# Side-chain requirements of a minibinder against CutA

A protein surface that mixes leucines with glutamates and arginines poses a chemical problem: a binder must cover the nonpolar groups without leaving the neighbouring charges stripped of water and unpaired. The site studied here, on the divalent-cation tolerance protein CutA from Acidobacteriota, was such a surface, and the starting design was a three-helix minibinder of 64 residues. All structures and outcomes were computational predictions, untested by experiment.

Target sequence: MRAIVVVTTVGTEEQAYLIAREIVARRQAACVNILPGIRSIYRWKGKICKDGELLLIVKTLDSELNGVQDTIRELHSYELPEILSFNVAYGEPHFLEWIAGSVDKDAPFADEDEEEDEDEIAYAAVDPENV

Starting binder sequence: SEEERRREREALKIAAKLYERHRRLFEAGNEEAIQLLRLFVESFSAGDAELAYRAMRALRRLGQ

Co-folded model of the target and the binder:
């Protein structure tokens, strides 16, 4: 199995969070970085378009690529989402082991999944005005 | 606000995909599914990404 990086771009922080959170929850990646404040300049239907977007960087294994693509397509608002994959030429061995362990669906992480519903999360959801 | 309207447009596009994925629940008139999809759109539009995520997860569990 080879480590890969998958990139996609989204239009809002909320969509970035939704996609990143679900990819990790499905154990399809060890980590998803969300980089805000990117500017996209591209040609579409004969016009130069300019958008503010966010970049997601998915750190995973090549065996997870199909699942990652499916999750992005499921949750992305664009009809044709940007999905590009890059091979990792080198990675620190313990970091690569951490990636592999994080996407192992037979790993004993059940208690951590159950803690996603702990009172701390529910409290934040019930009290939307914490300003 | 303009930000809230932008979020709502994106939420509706995603909600259309969630509806299609769980179509049988909605066509059966499942009240809980309807409330969860509505909660997803409302919370996403308001900028509450965590609540939107939890609504989506609850909808997924309901369809299992």
């Amino acid at each position: 199995m080879r480590a890969i990086v998958v990139v996609t771009t989204v239009g809002t922080e909320e969509q970035a969070y939704l996609i990143a959170r679900e990819i990790v929850a499905r154990r399809q990646a060890a980590c998803v970085n969300i980089l805000p404040g990117i500017r996209s300049i591209y040609r579409w239907k004969g016009k130069i378009c300019k958008d503010g977007e966010l970049l997601l960087i998915v750190k995973t294994l090549d065996s997870e690529l199909n699942g990652v693509q499916d999750t992005i397509r499921e949750l992305h608002s664009y009809e044709l989402p940007e999905i590009l994959s890059f091979n990792v030429a080198y990675g620190e061995p313990h970091f690569l082991e951490w990636i592999a362990g994080s996407v192992d669906k037979d790993a004993p992480f059940a208690d951590e999944d159950e803690e996603e519903d702990e009172d701390e999360i529910a409290y934040a959801a019930v009290d939307p005005e914490n300003v | 606000s303009e930000e809230e309207r932008r979020r709502e447009r994106e939420a509706l596009k995603i909600a259309a995909k969630l509806y299609e994925r769980h179509r049988r629940l909605f066509e059966a008139g499942n009240e809980e599914a309807i409330q969860l999809l509505r909660l997803f759109v409302e919370s996403f539009s308001a900028g509450d990404a965590e609540l939107a995520y939890r609504a989506m997860r609850a909808l997924r569990r309901l369809g299992q």

## Trial 1. F40I

Introducing F40I into the binder decreased its predicted affinity for the target. F40, on helix 2, had rested against target L18, whereas isoleucine found no lasting partner. Binder I14 and M56 also lost L18, although F44 gained it, suggesting that the ring supported a shared hydrophobic cluster. The starting design remained the running best.

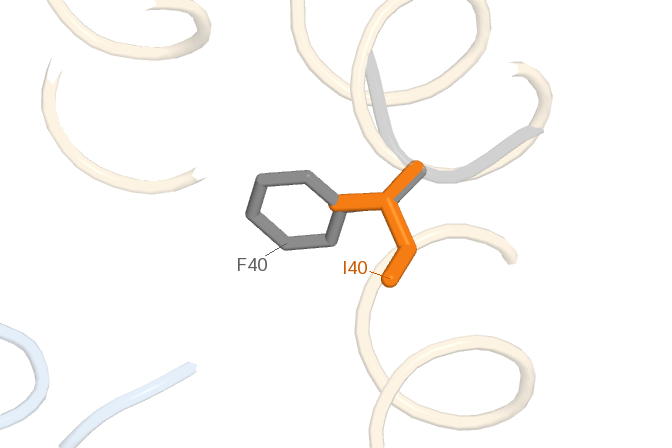
F40I, with the old binder overlaid on the new pose, the old side chain gray and the new one orange; target residues, blue in close-ups, are too distant to appear. In every panel, a dashed line is a polar contact in that particular model; the description keeps to bonds found in a majority of the models.

## Trial 2. L51M

The L51M variant kept about the same predicted affinity and was not adopted. Neither side chain made steady contact with the target from this position on helix 3.

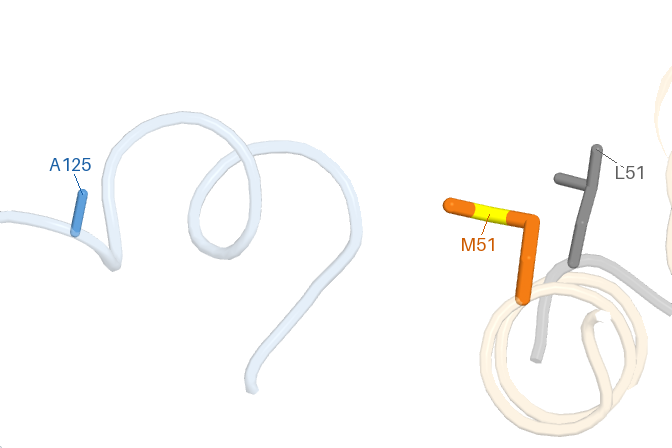
L51M, shown with target A125.

## Trial 3. L51K

Engineered into the running best, L51K roughly preserved modelled binding. Lysine only grazed target I121, so the position probably lay far enough from the interface to tolerate a charge. Leucine was retained.

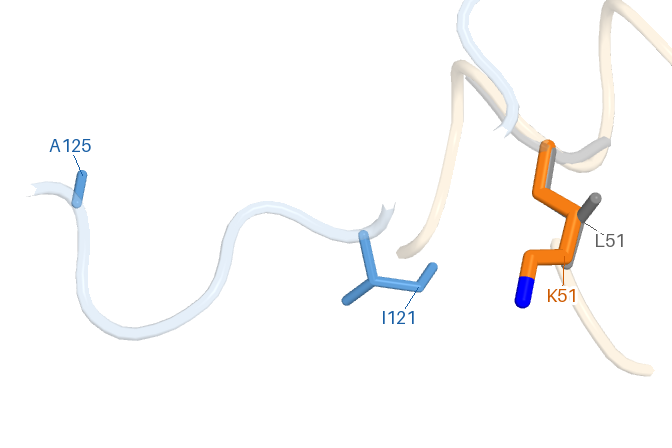
L51K, shown with target I121 and A125.

## Trial 4. I14N and G47P

Carrying I14N and G47P, the binder was predicted to be far weaker than the running best, and both were discarded. I14, on helix 1, had nestled among target Q15, L18, L75 and S77, while the binder's loop residue G47 only brushed target E14. The variant could not be placed reliably on the target. Asparagine may have been too polar for that patch, or proline may have strained the loop; the two effects were not separated.

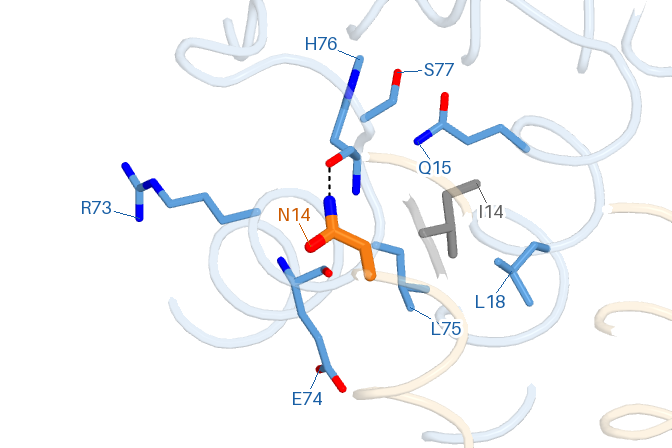
I14N, with target residues including Q15, L18, L75 and S77.

## Trial 5. K13Q

Introducing K13Q increased the binder's predicted affinity, giving a new running best. Both side chains lay against target S77, but their neighbours on helix 1 gained hydrogen bonds: E10 to target Q15, and K17 to the backbone of target Y78. The neutral amide may therefore have helped indirectly, by letting those residues settle differently.

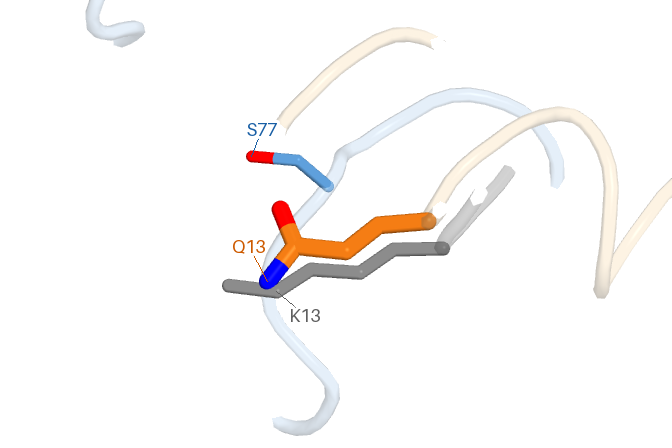
K13Q, shown with target S77.

## Trial 6. M56Y

The M56Y variant gained predicted affinity and became the running best. On helix 3, methionine had contacted target L18, E22 and L75. Tyrosine kept these contacts, extended to target E74, and formed hydrogen bonds with E22, R26 and E74. It appeared to suit both parts of this surface, offering a ring to the leucines and a hydroxyl, which can donate and accept hydrogen bonds, to the adjoining charges.

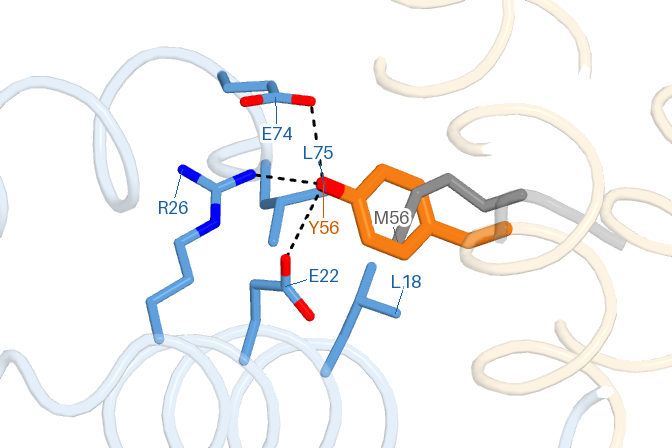
M56Y, shown with target L18, E22, R26, E74 and L75.

## Trial 7. E20R and E32R

Engineered together into the running best, E20R and E32R tightened modelled binding, and both were carried forward. Neither glutamate had held a steady target contact. R20, on helix 1, formed a salt bridge with target E79, while R32, on helix 2, only skimmed target Y123, V126 and P128. Binder R54 lost its packing against target D117. The new bridge was a plausible cause, as was a better overall charge match to the acidic target, but neither mutation was tested alone.

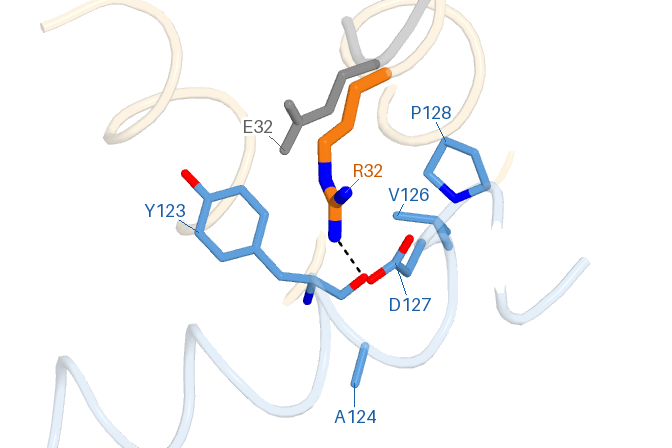
E32R, with target residues including Y123, V126 and P128.

## Trial 8. Y56K

Carrying Y56K, the binder was expected to be much weaker than the running best, so tyrosine stayed. Lysine formed a salt bridge with target E22 and still touched L75, but it lost L18 and placed a positive charge near R26. Binder Y53 also lost its hydrogen bond to target E22. An ion pair apparently could not replace the tyrosine's combination of packing and hydrogen bonding.

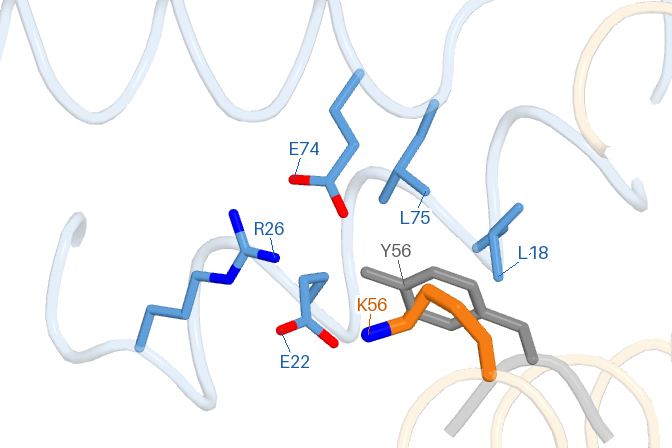
Y56K, shown with target L18, E22, R26, E74 and L75.

## Trial 9. Y56N

Introducing Y56N sharply decreased predicted affinity, and the mutation was rejected. Asparagine scarcely reached target E22, E74 and L75, and binder Y53 again lost its hydrogen bond. Although an amide can form hydrogen bonds, this one was probably too short to engage the tyrosine's partners.

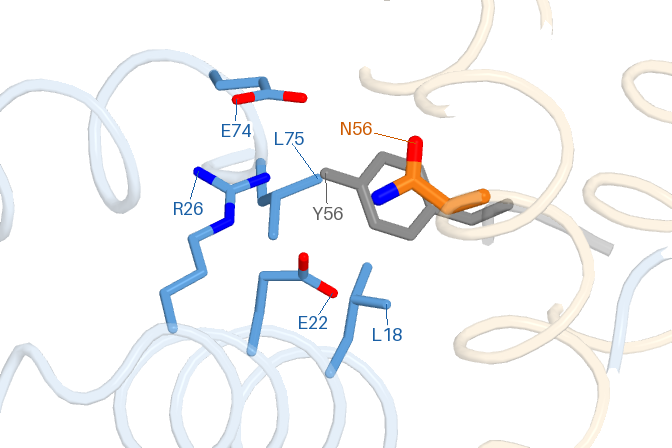
Y56N, shown with target L18, E22, R26, E74 and L75.

## Trial 10. Y56D

The Y56D variant suffered a large loss of predicted affinity and was set aside. Aspartate gave up the tyrosine's contacts and brought a negative charge close to target E22 and E74, probably adding repulsion to poor reach. Binder Y53 lost its packing against target L18 and its hydrogen bond to E22. A new salt bridge from binder R60 to target E74 did not compensate.

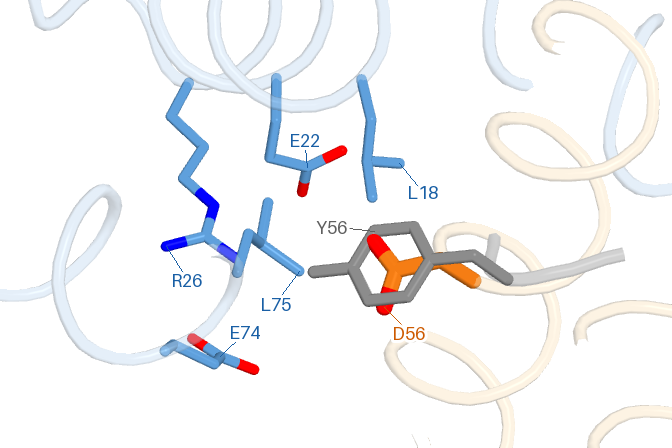
Y56D, shown with target L18, E22, R26, E74 and L75.

## Trial 11. R54W

Engineered into the running best, R54W loosened modelled binding and was not kept. The helix 3 arginine had paired with target E118, despite lying near the like charge of target R21. Tryptophan instead leaned against target Y123. Beside the target's acidic C-terminal stretch, the positive charge seemed worth more than an aromatic contact.

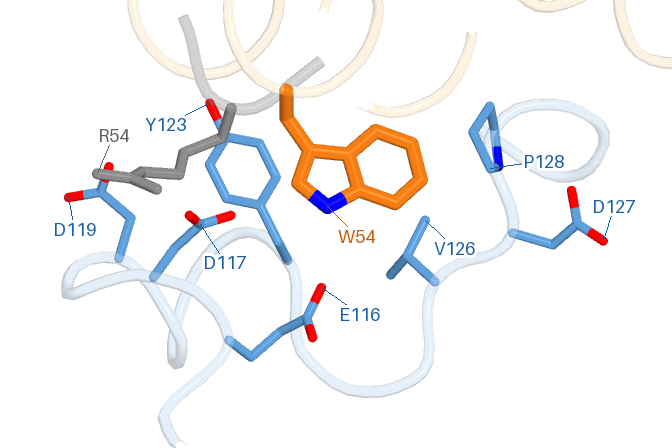
R54W, with target residues including E116, D117, D119 and Y123.

## Trial 12. E10A

Carrying E10A, the binder was predicted to bind about as well as the running best, which stood. The helix 1 glutamate had contacted target G11, T12 and S77 and hydrogen-bonded to T12 and Q15; alanine only brushed T12 and S77. Those bonds may have barely repaid the cost of displacing water, or a new contact between binder I14 and target L75 may have offset their loss.

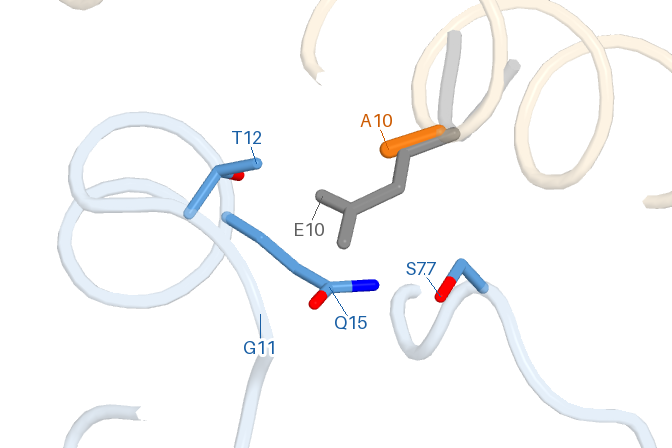
E10A, shown with target G11, T12, Q15 and S77.

## Trial 13. R6Y

Introducing R6Y left predicted affinity essentially unchanged, and arginine was retained. From early in helix 1, both side chains lay against target G11 and T12, but tyrosine lacked the hydrogen bonds to the backbone of target G11 and G52. These seemed dispensable, although gains elsewhere, including a salt bridge from binder R61 to target D119, could have masked a cost.

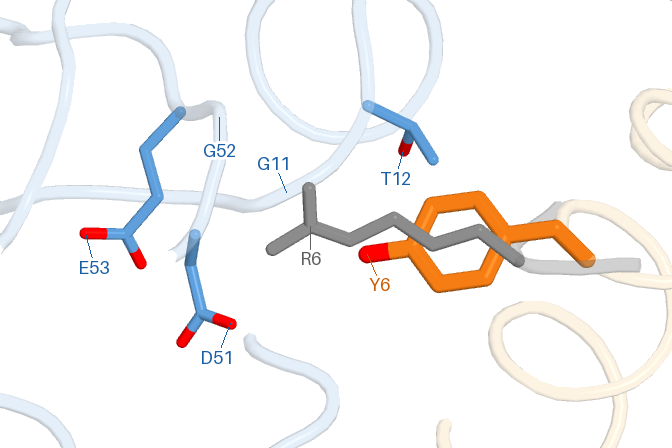
R6Y, with target residues including G11, T12 and G52.

## Trial 14. L62D

The L62D variant kept roughly the same computed affinity and was not adopted. Near the end of helix 3, leucine had no stable target partner, whereas aspartate touched and hydrogen-bonded to target Y123. Binder Q35 also reached target V126, and binder R57 paired with target E115. The contacts did not explain why no gain followed.

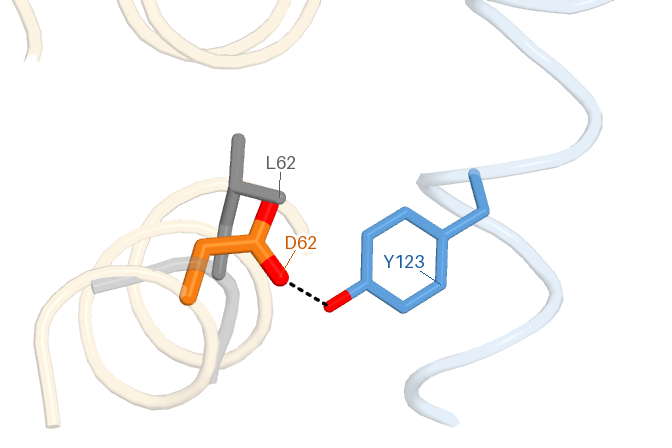
L62D, shown with target Y123.

## Trial 15. R7Y and I14E

Engineered into the running best, R7Y and I14E greatly loosened modelled binding, and both were dropped. On helix 1, R7 had lain against target E14, and I14 against target Q15, L18 and S77. No trustworthy bound arrangement emerged for the variant. As in trial 4, a polar group beside target L18 was a likely culprit, but the accompanying mutation prevented a firm assignment.

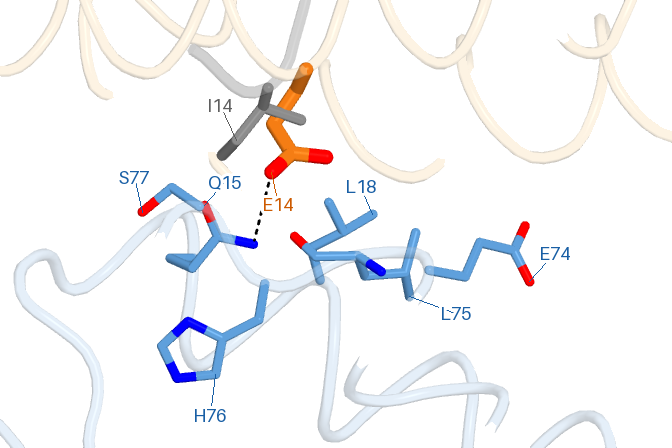
I14E, with target residues including Q15, L18, L75 and S77.

## Trial 16. Y56I and R61Q

Carrying Y56I and R61Q, the binder was predicted to be far weaker than the running best, and neither was kept. Isoleucine still contacted target L18 and L75 but could not hydrogen-bond to E22, R26 or E74. Further along helix 3, R61 had lacked a steady target contact, and glutamine only grazed target E115. Given trials 8 to 10, loss of the tyrosine was the likelier cause, although Y56I was not tested alone.

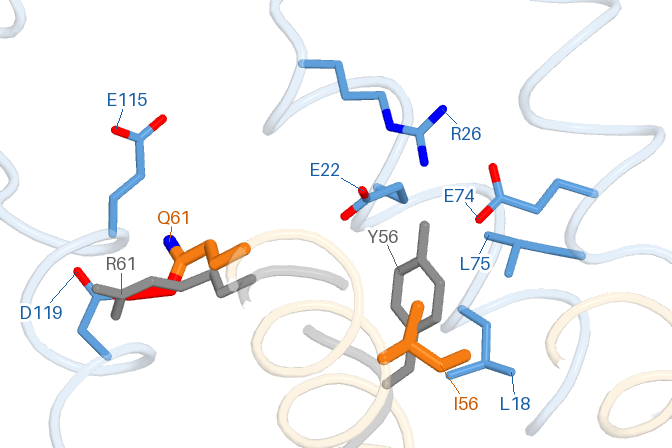
Y56I and R61Q, with target residues including L18, E22, R26, E74, L75 and E115.

## The final design and the preferences of the site

The overall best design was that of trial 7, which combined K13Q, E20R, E32R and M56Y. It was predicted to bind far better than the starting design, with a confidently modelled interface.

Final binder sequence: SEEERRREREALQIAAKLYRRHRRLFEAGNERAIQLLRLFVESFSAGDAELAYRAYRALRRLGQ

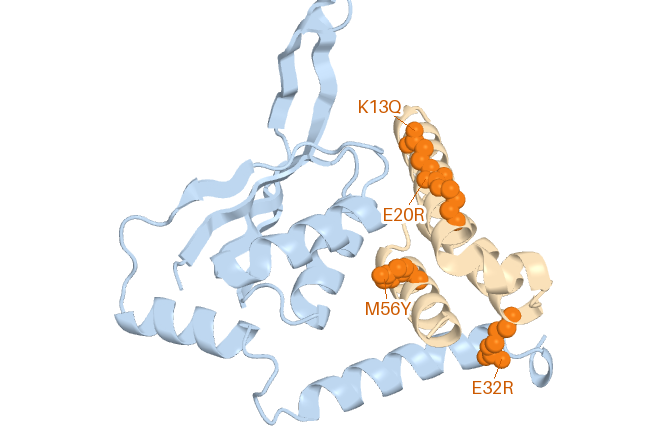
The final complex, with the target pale blue, the binder pale orange and the side chains that differ from the start as orange spheres.

The predictions favored hydrophobic cover for target L18, supplied by binder I14, F40, Y53 and Y56. The clearest preference was for tyrosine at binder position 56, where it reached both the target's leucines and its E22, R26 and E74. Around this centre, they favored glutamine over lysine at binder position 13, arginine at 54 facing target E118, and arginines at 20 and 32 as a pair, with the former facing target E79. Binder K17, R21, R57 and R60 added polar contacts but were never varied, while positions 6, 10, 51 and 62 tolerated the mutations tried without benefit.

The changes to avoid, by the same predictions, were a charged or short polar side chain at binder position 56, isoleucine in place of the ring at 40, and tryptophan at 54. Isoleucine at 56 and polar residues at 14 also appeared unfavorable, although that evidence came only from double mutations.